# Mutating a minibinder against a DUF211 protein

Our target is a DUF211 domain-containing protein from Pseudomonadota: MIKLTRLVLDVLKPHQPNSYAFATRLAEVKPGLVVNLMVVEMDEHTHTIQLEIVGSDIPLDEIEDAINELGGSLHSIDEVQVENTTDDSSVGDA

We start from this 68-residue minibinder: MSREERIRRRGRRKFERFVRDLLARYGSVEGASLPLYRDKNGNLILSMRFSTKDMTVIVKEKYPKRAR

In silico complex, binder last:
Amino acid sequence: MIKLTRLVLDVLKPHQPNSYAFATRLAEVKPGLVVNLMVVEMDEHTHTIQLEIVGSDIPLDEIEDAINELGGSLHSIDEVQVENTTDDSSVGDA
Amino acid sequence: MSREERIRRRGRRKFERFVRDLLARYGSVEGASLPLYRDKNGNLILSMRFSTKDMTVIVKEKYPKRAR
């Protein structure tokens, strides 16, 4: 089975919530996530941030939903890492 | 007061607030640190790291070189 294990996202974030609350809320989407938020640029109205999310099966749709709920805007997906687990894929290949 | 000391003091206030909030929500915090270091390009990086039993959160603020 193909699973997302690492994402790097470029996100525009409003001033509120602050970076700590923003990153924490994203980490609360699923147990086992590591969320790394870098503030890259601060404009008068928004912050440009880079998010690195690491996990064993990252729920991208729920991450995007949480970003939007927090008032953020996903600008781009800069890096994607996937892993193929042998438990399911070795059985499923015909 | 140096720029580094101001950055660290401001970051410590934010960090203490969030650790307190996490303790209120989760009952415990399993790790917390607030290093200040320079990256290979010479930018000051204030990194706040904290974890609970099920998550790790790192927030980094980059402060480029400039005269002050």
């Amino acid at each position: 089975m193909i699973k997302l294990t690492r994402l790097v996202l470029d996100v525009l974030k409003p001033h509120q919530p602050n970076s700590y609350a923003f990153a924490t809320r994203l980490a609360e989407v699923k147990p086992g996530l590591v969320v790394n938020l870098m503030v890259v640029e601060m404009d008068e109205h928004t912050h440009t941030i880079q998010l690195e999310i690491v996990g064993s099966d990252i729920p991208l749709d729920e991450i995007e939903d949480a970003i939007n709920e927090l008032g953020g805007s996903l600008h781009s997906i800069d890096e994607v890492q996937v892993e193929n687990t042998t438990d399911d894929s070795s059985v499923g290949d015909a | 007061m140096s720029r580094e000391e101001r950055i660290r003091r401001r970051g410590r206030r934010k960090f203490e607030r969030f650790v307190r909030d996490l303790l209120a929500r989760y009952g415990s915090v399993e790790g917390a640190s607030l290093p200040l270091y320079r990256d290979k390009n010479g930018n000051l990086i204030l990194s706040m790291r904290f974890s609970t039993k099920d998550m790790t959160v790192i927030v980094k603020e980059k402060y480029p070189k400039r005269a002050r």

Let's look at the site. The binder's fourth strand pairs, backbone to backbone, with the target from L33 to V39. Alongside it, the binder's first helix meets a target helix carrying Y20, T24, A27 and E28.

All the structures and binding effects we'll discuss come from computation, not measurement. Each design is made from, and compared with, the best so far, which we'll call the reference.

## M48V and I58S

We begin with two mutations together. Binder M48 touches target Y20, while binder I58 pairs with the backbone of target V35 and L37 and rests against N36.

The combination is predicted to be deleterious, and the binder can no longer be placed reliably. Smaller side chains may give up useful packing, but we can't separate their effects.

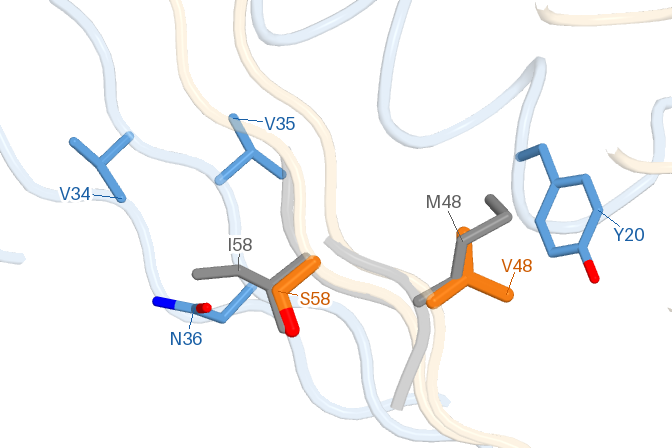
M48V and I58S, with old side chains in gray, new ones in orange, and target Y20, V34, V35 and N36 in blue. Throughout, dashed lines are the polar contacts of just the one model drawn; a bond that most other predictions lack is treated as absent in the text.

## R25K

In the binder's first helix, R25 forms a salt bridge with target E28. Lysine here is predicted to be neutral, so the reference stays. K25 makes the same bridge, suggesting that either positive side chain will serve.

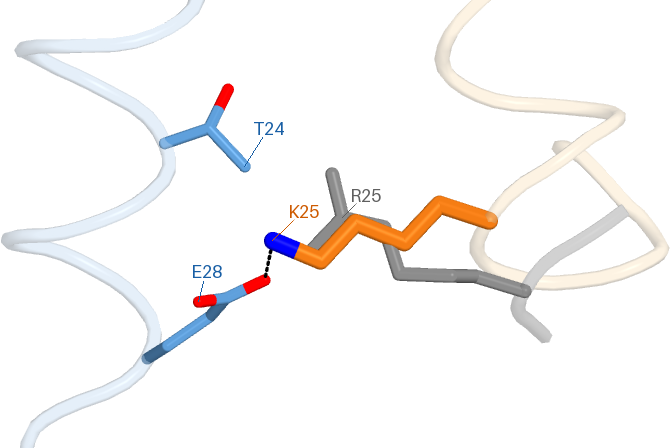
R25K beside target T24 and E28.

## R25E

Now the same arginine, the partner of target E28, becomes glutamate. The prediction is deleterious, with no dependable binding arrangement. Most likely, two negative charges repel where opposite charges attracted.

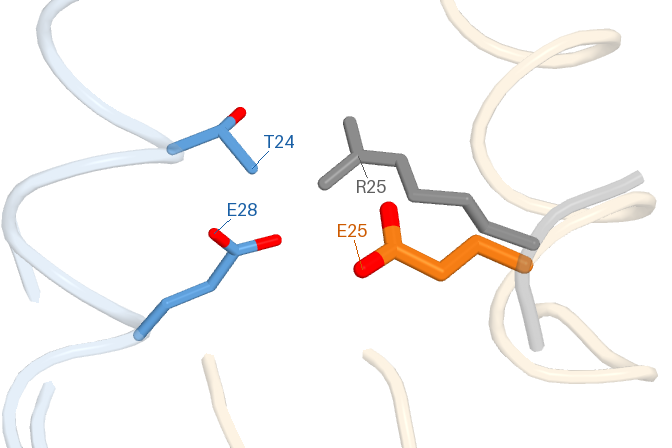
R25E beside target T24 and E28.

## M55G

Binder M55, in the loop before the fourth strand, leans on target A27 and E28. Replacing it with glycine is predicted to be strongly deleterious, and the binder's position becomes uncertain. Glycine has no side chain to cover the target helix, and it may also loosen the loop.

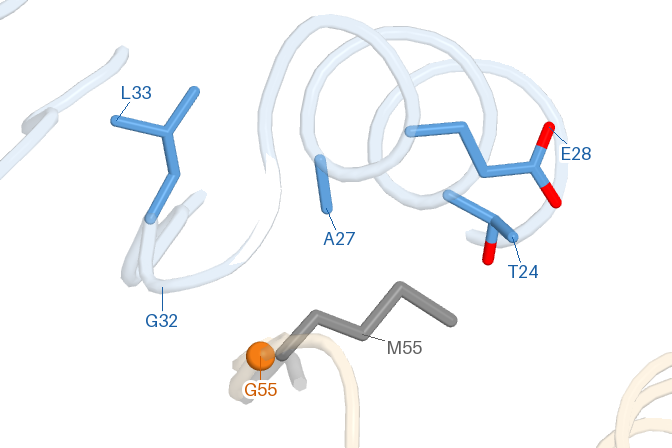
M55G with target T24, A27, E28, G32 and L33.

## F18H

Back in the first helix, binder F18 lies against target N18, Y20 and A21. What happens with histidine?

The mutation is predicted to be neutral, and we keep phenylalanine. H18 still touches target Y20 and hydrogen-bonds to target T24, which binder M55 now also reaches. One aromatic ring can apparently stand in for another.

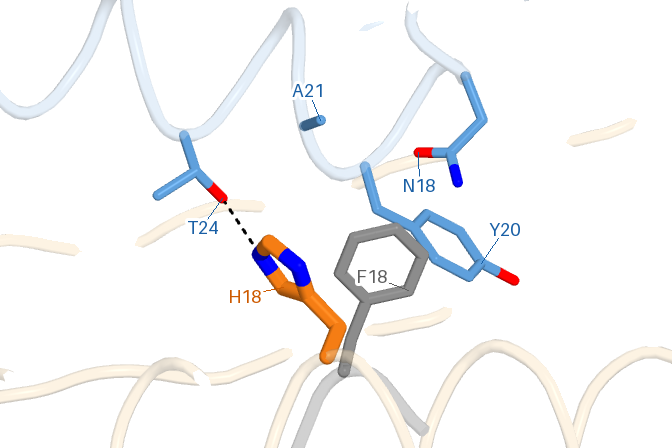
F18H among target N18, Y20, A21 and T24.

## K60I

On the fourth strand, binder K60 makes backbone hydrogen bonds with target L37 and V39 and contacts M38. Isoleucine is predicted to be strongly deleterious, and no convincing complex emerges. Isoleucine generally suits strands, so the loss may concern lysine's charge or flexible reach.

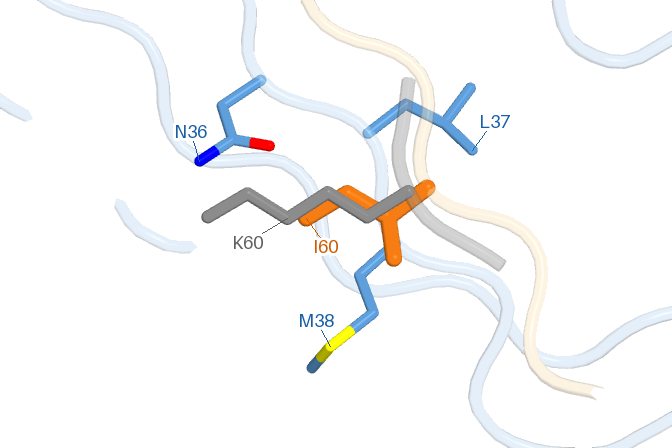
K60I opposite target N36, L37 and M38.

## T56I

Earlier on that strand, binder T56 pairs with the backbone of target L33 and V35 and touches V34. This design puts isoleucine there, and the predicted effect is neutral. The contacts persist, suggesting that threonine's hydroxyl is dispensable. Our reference is unchanged.

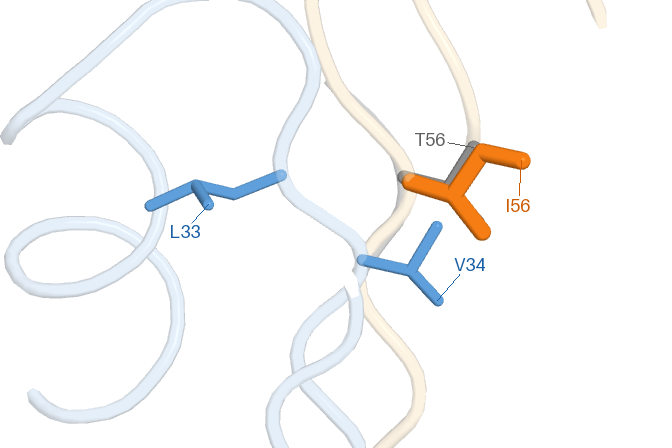
T56I next to target L33 and V34.

## F18E

We return to binder F18, against target N18, Y20 and A21, and try glutamate. This is predicted to be strongly deleterious, leaving the binding geometry unresolved. A flexible, charged side chain is probably a poor substitute for a ring against the target's tyrosine.

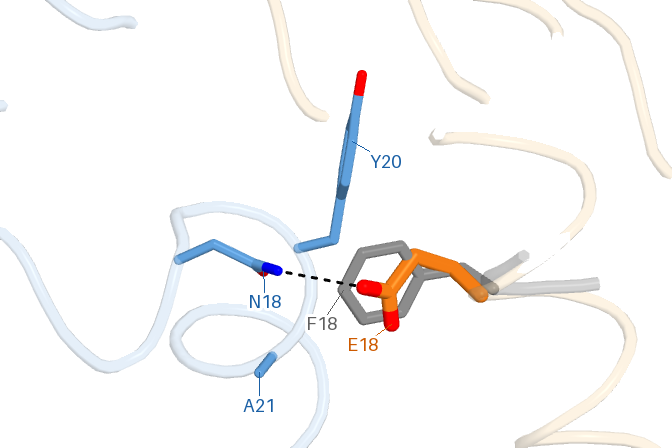
F18E with target N18, Y20 and A21.

## K60F

Next, phenylalanine replaces binder K60 alongside target L37, M38 and V39. The prediction is strongly deleterious, and the binder finds no reliable placement. Both a branched and an aromatic hydrophobe fare badly here, although the contacts show no salt bridge to explain the preference for lysine.

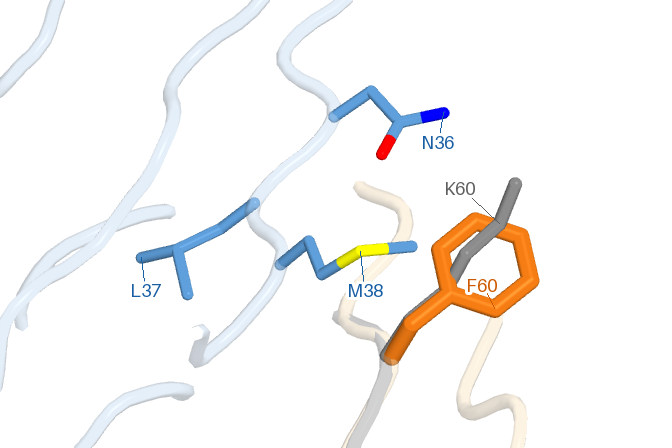
K60F opposite target N36, L37 and M38.

## V59Y

Binder V59 points from the fourth strand toward target S19, Y20 and L37. Changing it to tyrosine is predicted to be deleterious.

Y59 keeps target S19 and L37 but loses Y20. Binder D21 and F18 gain hydrogen bonds to that tyrosine, yet binder M48, Y26 and D54 lose their packing against target Y20, E28 and P31, respectively. The larger ring may be pushing the interface out of shape.

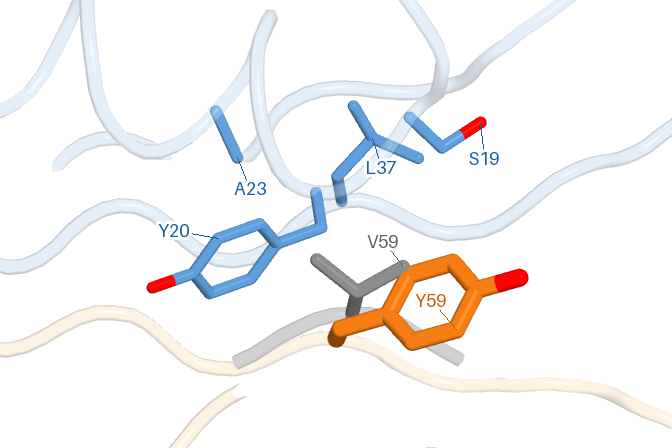
V59Y among target S19, Y20, A23 and L37.

## S51I

Binder S51, on the third strand, has no consistent contact with the target. Isoleucine here is predicted to be beneficial, and this design becomes the reference.

I51 makes no lasting contact either, but the surroundings of target Y20 change. Binder D21 now touches and hydrogen-bonds to it, and binder F18 adds a backbone hydrogen bond. Binder M48 and V59 lose contact with it, and V59 also leaves target L37. Perhaps isoleucine, which favors strands, steadies the binder's sheet and acts indirectly.

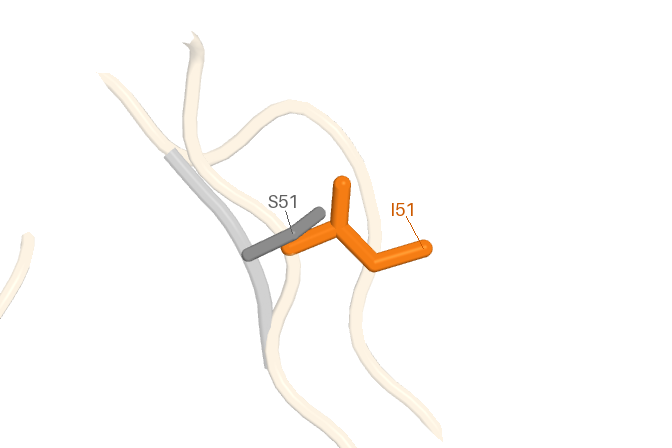
S51I, with no target residue near enough to be drawn.

## F18L

In our new reference, binder F18 rests on target Y20 and makes a backbone hydrogen bond to it. For leucine, the predicted effect is strongly deleterious.

L18 still touches target Y20, but the hydrogen bond disappears, as does the packing from binder D21. Taken with histidine and glutamate, this suggests that a flat ring matters more than hydrophobicity alone.

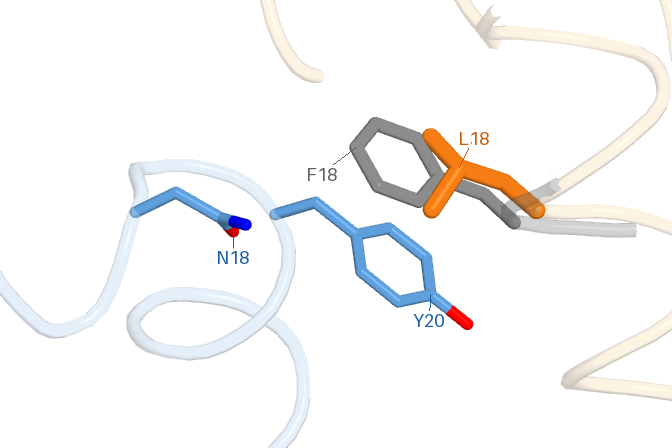
F18L beside target N18 and Y20.

## D21I

Binder D21, in the first helix, touches target Y20 and hydrogen-bonds to it. Mutation to isoleucine is predicted to be strongly deleterious.

I21 has no persistent target contact. Target Y20 loses its hydrogen bond with binder F18 and its contact with binder L22, meeting binder K14, M48 and V59 instead. Binder Y26 also stops resting against target E28. The aspartate plausibly holds the target's tyrosine in place through a bond that isoleucine's side chain cannot make.

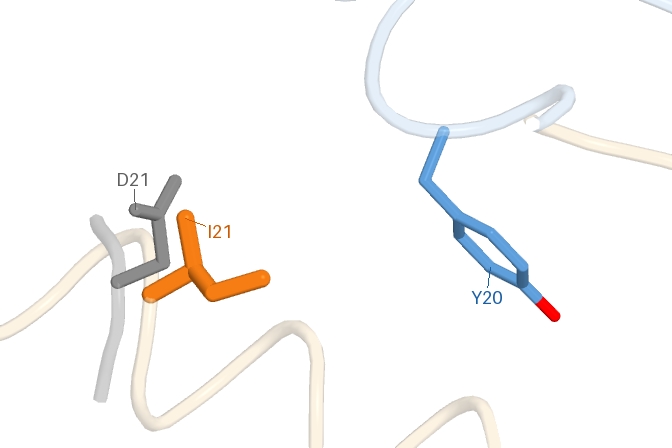
D21I with target Y20.

## T56V

Now valine replaces binder T56, which pairs with target L33 and V35 and touches V34. The mutation is predicted to be beneficial, and it joins S51I in the reference.

The contacts are unchanged, so they don't explain the gain. Valine keeps threonine's shape while exchanging a hydroxyl for a methyl, which may suit target V34. Isoleucine's extra bulk might cancel that advantage, though it was tried on an earlier reference.

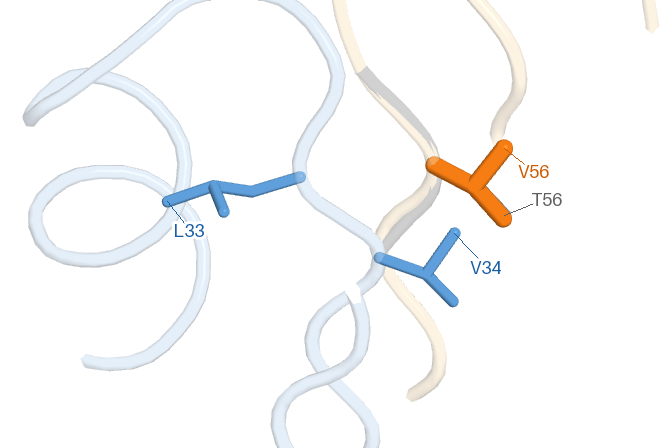
T56V next to target L33 and V34.

## F18Y and M55F

This design changes binder F18, against target Y20, to tyrosine, and binder M55, against target A27, to phenylalanine. Together they are predicted to be beneficial, and we carry both forward.

Y18 keeps the interactions with target Y20 and adds a hydrogen bond to target N18. F55 covers target T24 as well as A27, while binder D54 loses its contact with target P31. The new hydroxyl, the broader hydrophobic surface, or both could be responsible.

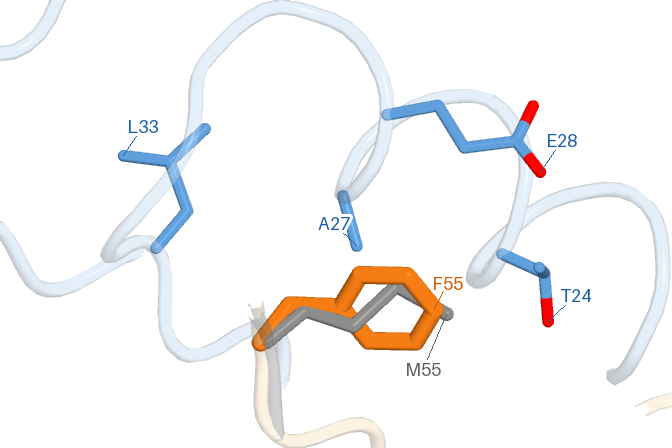
M55F with target T24, A27, E28 and L33.

## Y26N and D54L

Binder Y26, in the first helix, lies against target E28 and hydrogen-bonds to it. Binder D54, in a loop, bonds backbone to backbone with target G32. They become asparagine and leucine, respectively.

This pair is predicted to be strongly deleterious, with no trustworthy arrangement of the complex, so the reference stands. Asparagine may fall short of target E28, or leucine may disturb the loop; we can't tell which matters.

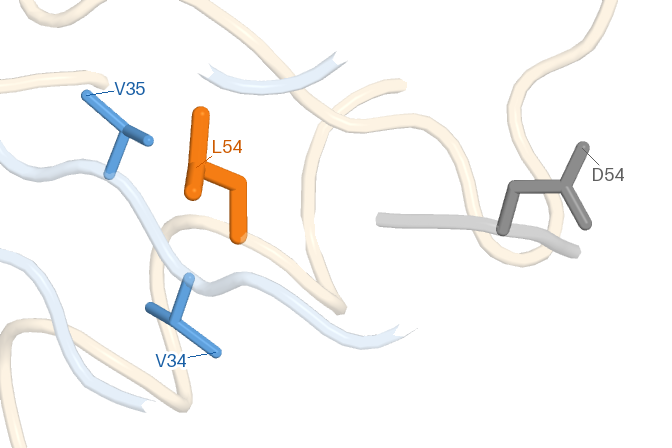
D54L, with the variant laid onto the reference's pose, near target V34 and V35.

## What this target wants from a binder

The best design carries F18Y, S51I, M55F and T56V, together predicted to be strongly beneficial relative to the start: MSREERIRRRGRRKFERYVRDLLARYGSVEGASLPLYRDKNGNLILSMRFITKDFVVIVKEKYPKRAR

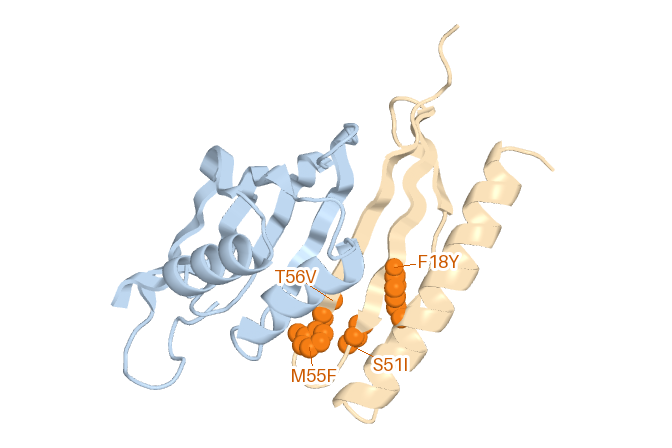
The final complex, with the target in pale blue, the binder in pale orange and the mutated side chains as orange spheres.

So what do the predictions favor? First, a binder strand from positions 56 to 60 that pairs with the target's backbone. They prefer valine at 56 against target V34, compact valine over tyrosine at 59, and lysine at 60. Isoleucine at binder position 51 appears to help indirectly.

Second, they favor surrounding target Y20 with an aromatic ring at binder position 18 and a hydrogen-bonding aspartate at 21, with binder L22 and F50 also in contact. Further along the target helix, they favor a large hydrophobic side chain at binder position 55 over target A27, and a positive charge at 25 facing target E28.

Finally, the predictions argue against glutamate at binder positions 18 or 25, leucine at 18, isoleucine at 21, glycine at 55, and isoleucine or phenylalanine at 60. They also favor keeping binder M48, I58, Y26 and D54, though that evidence comes only from paired mutations.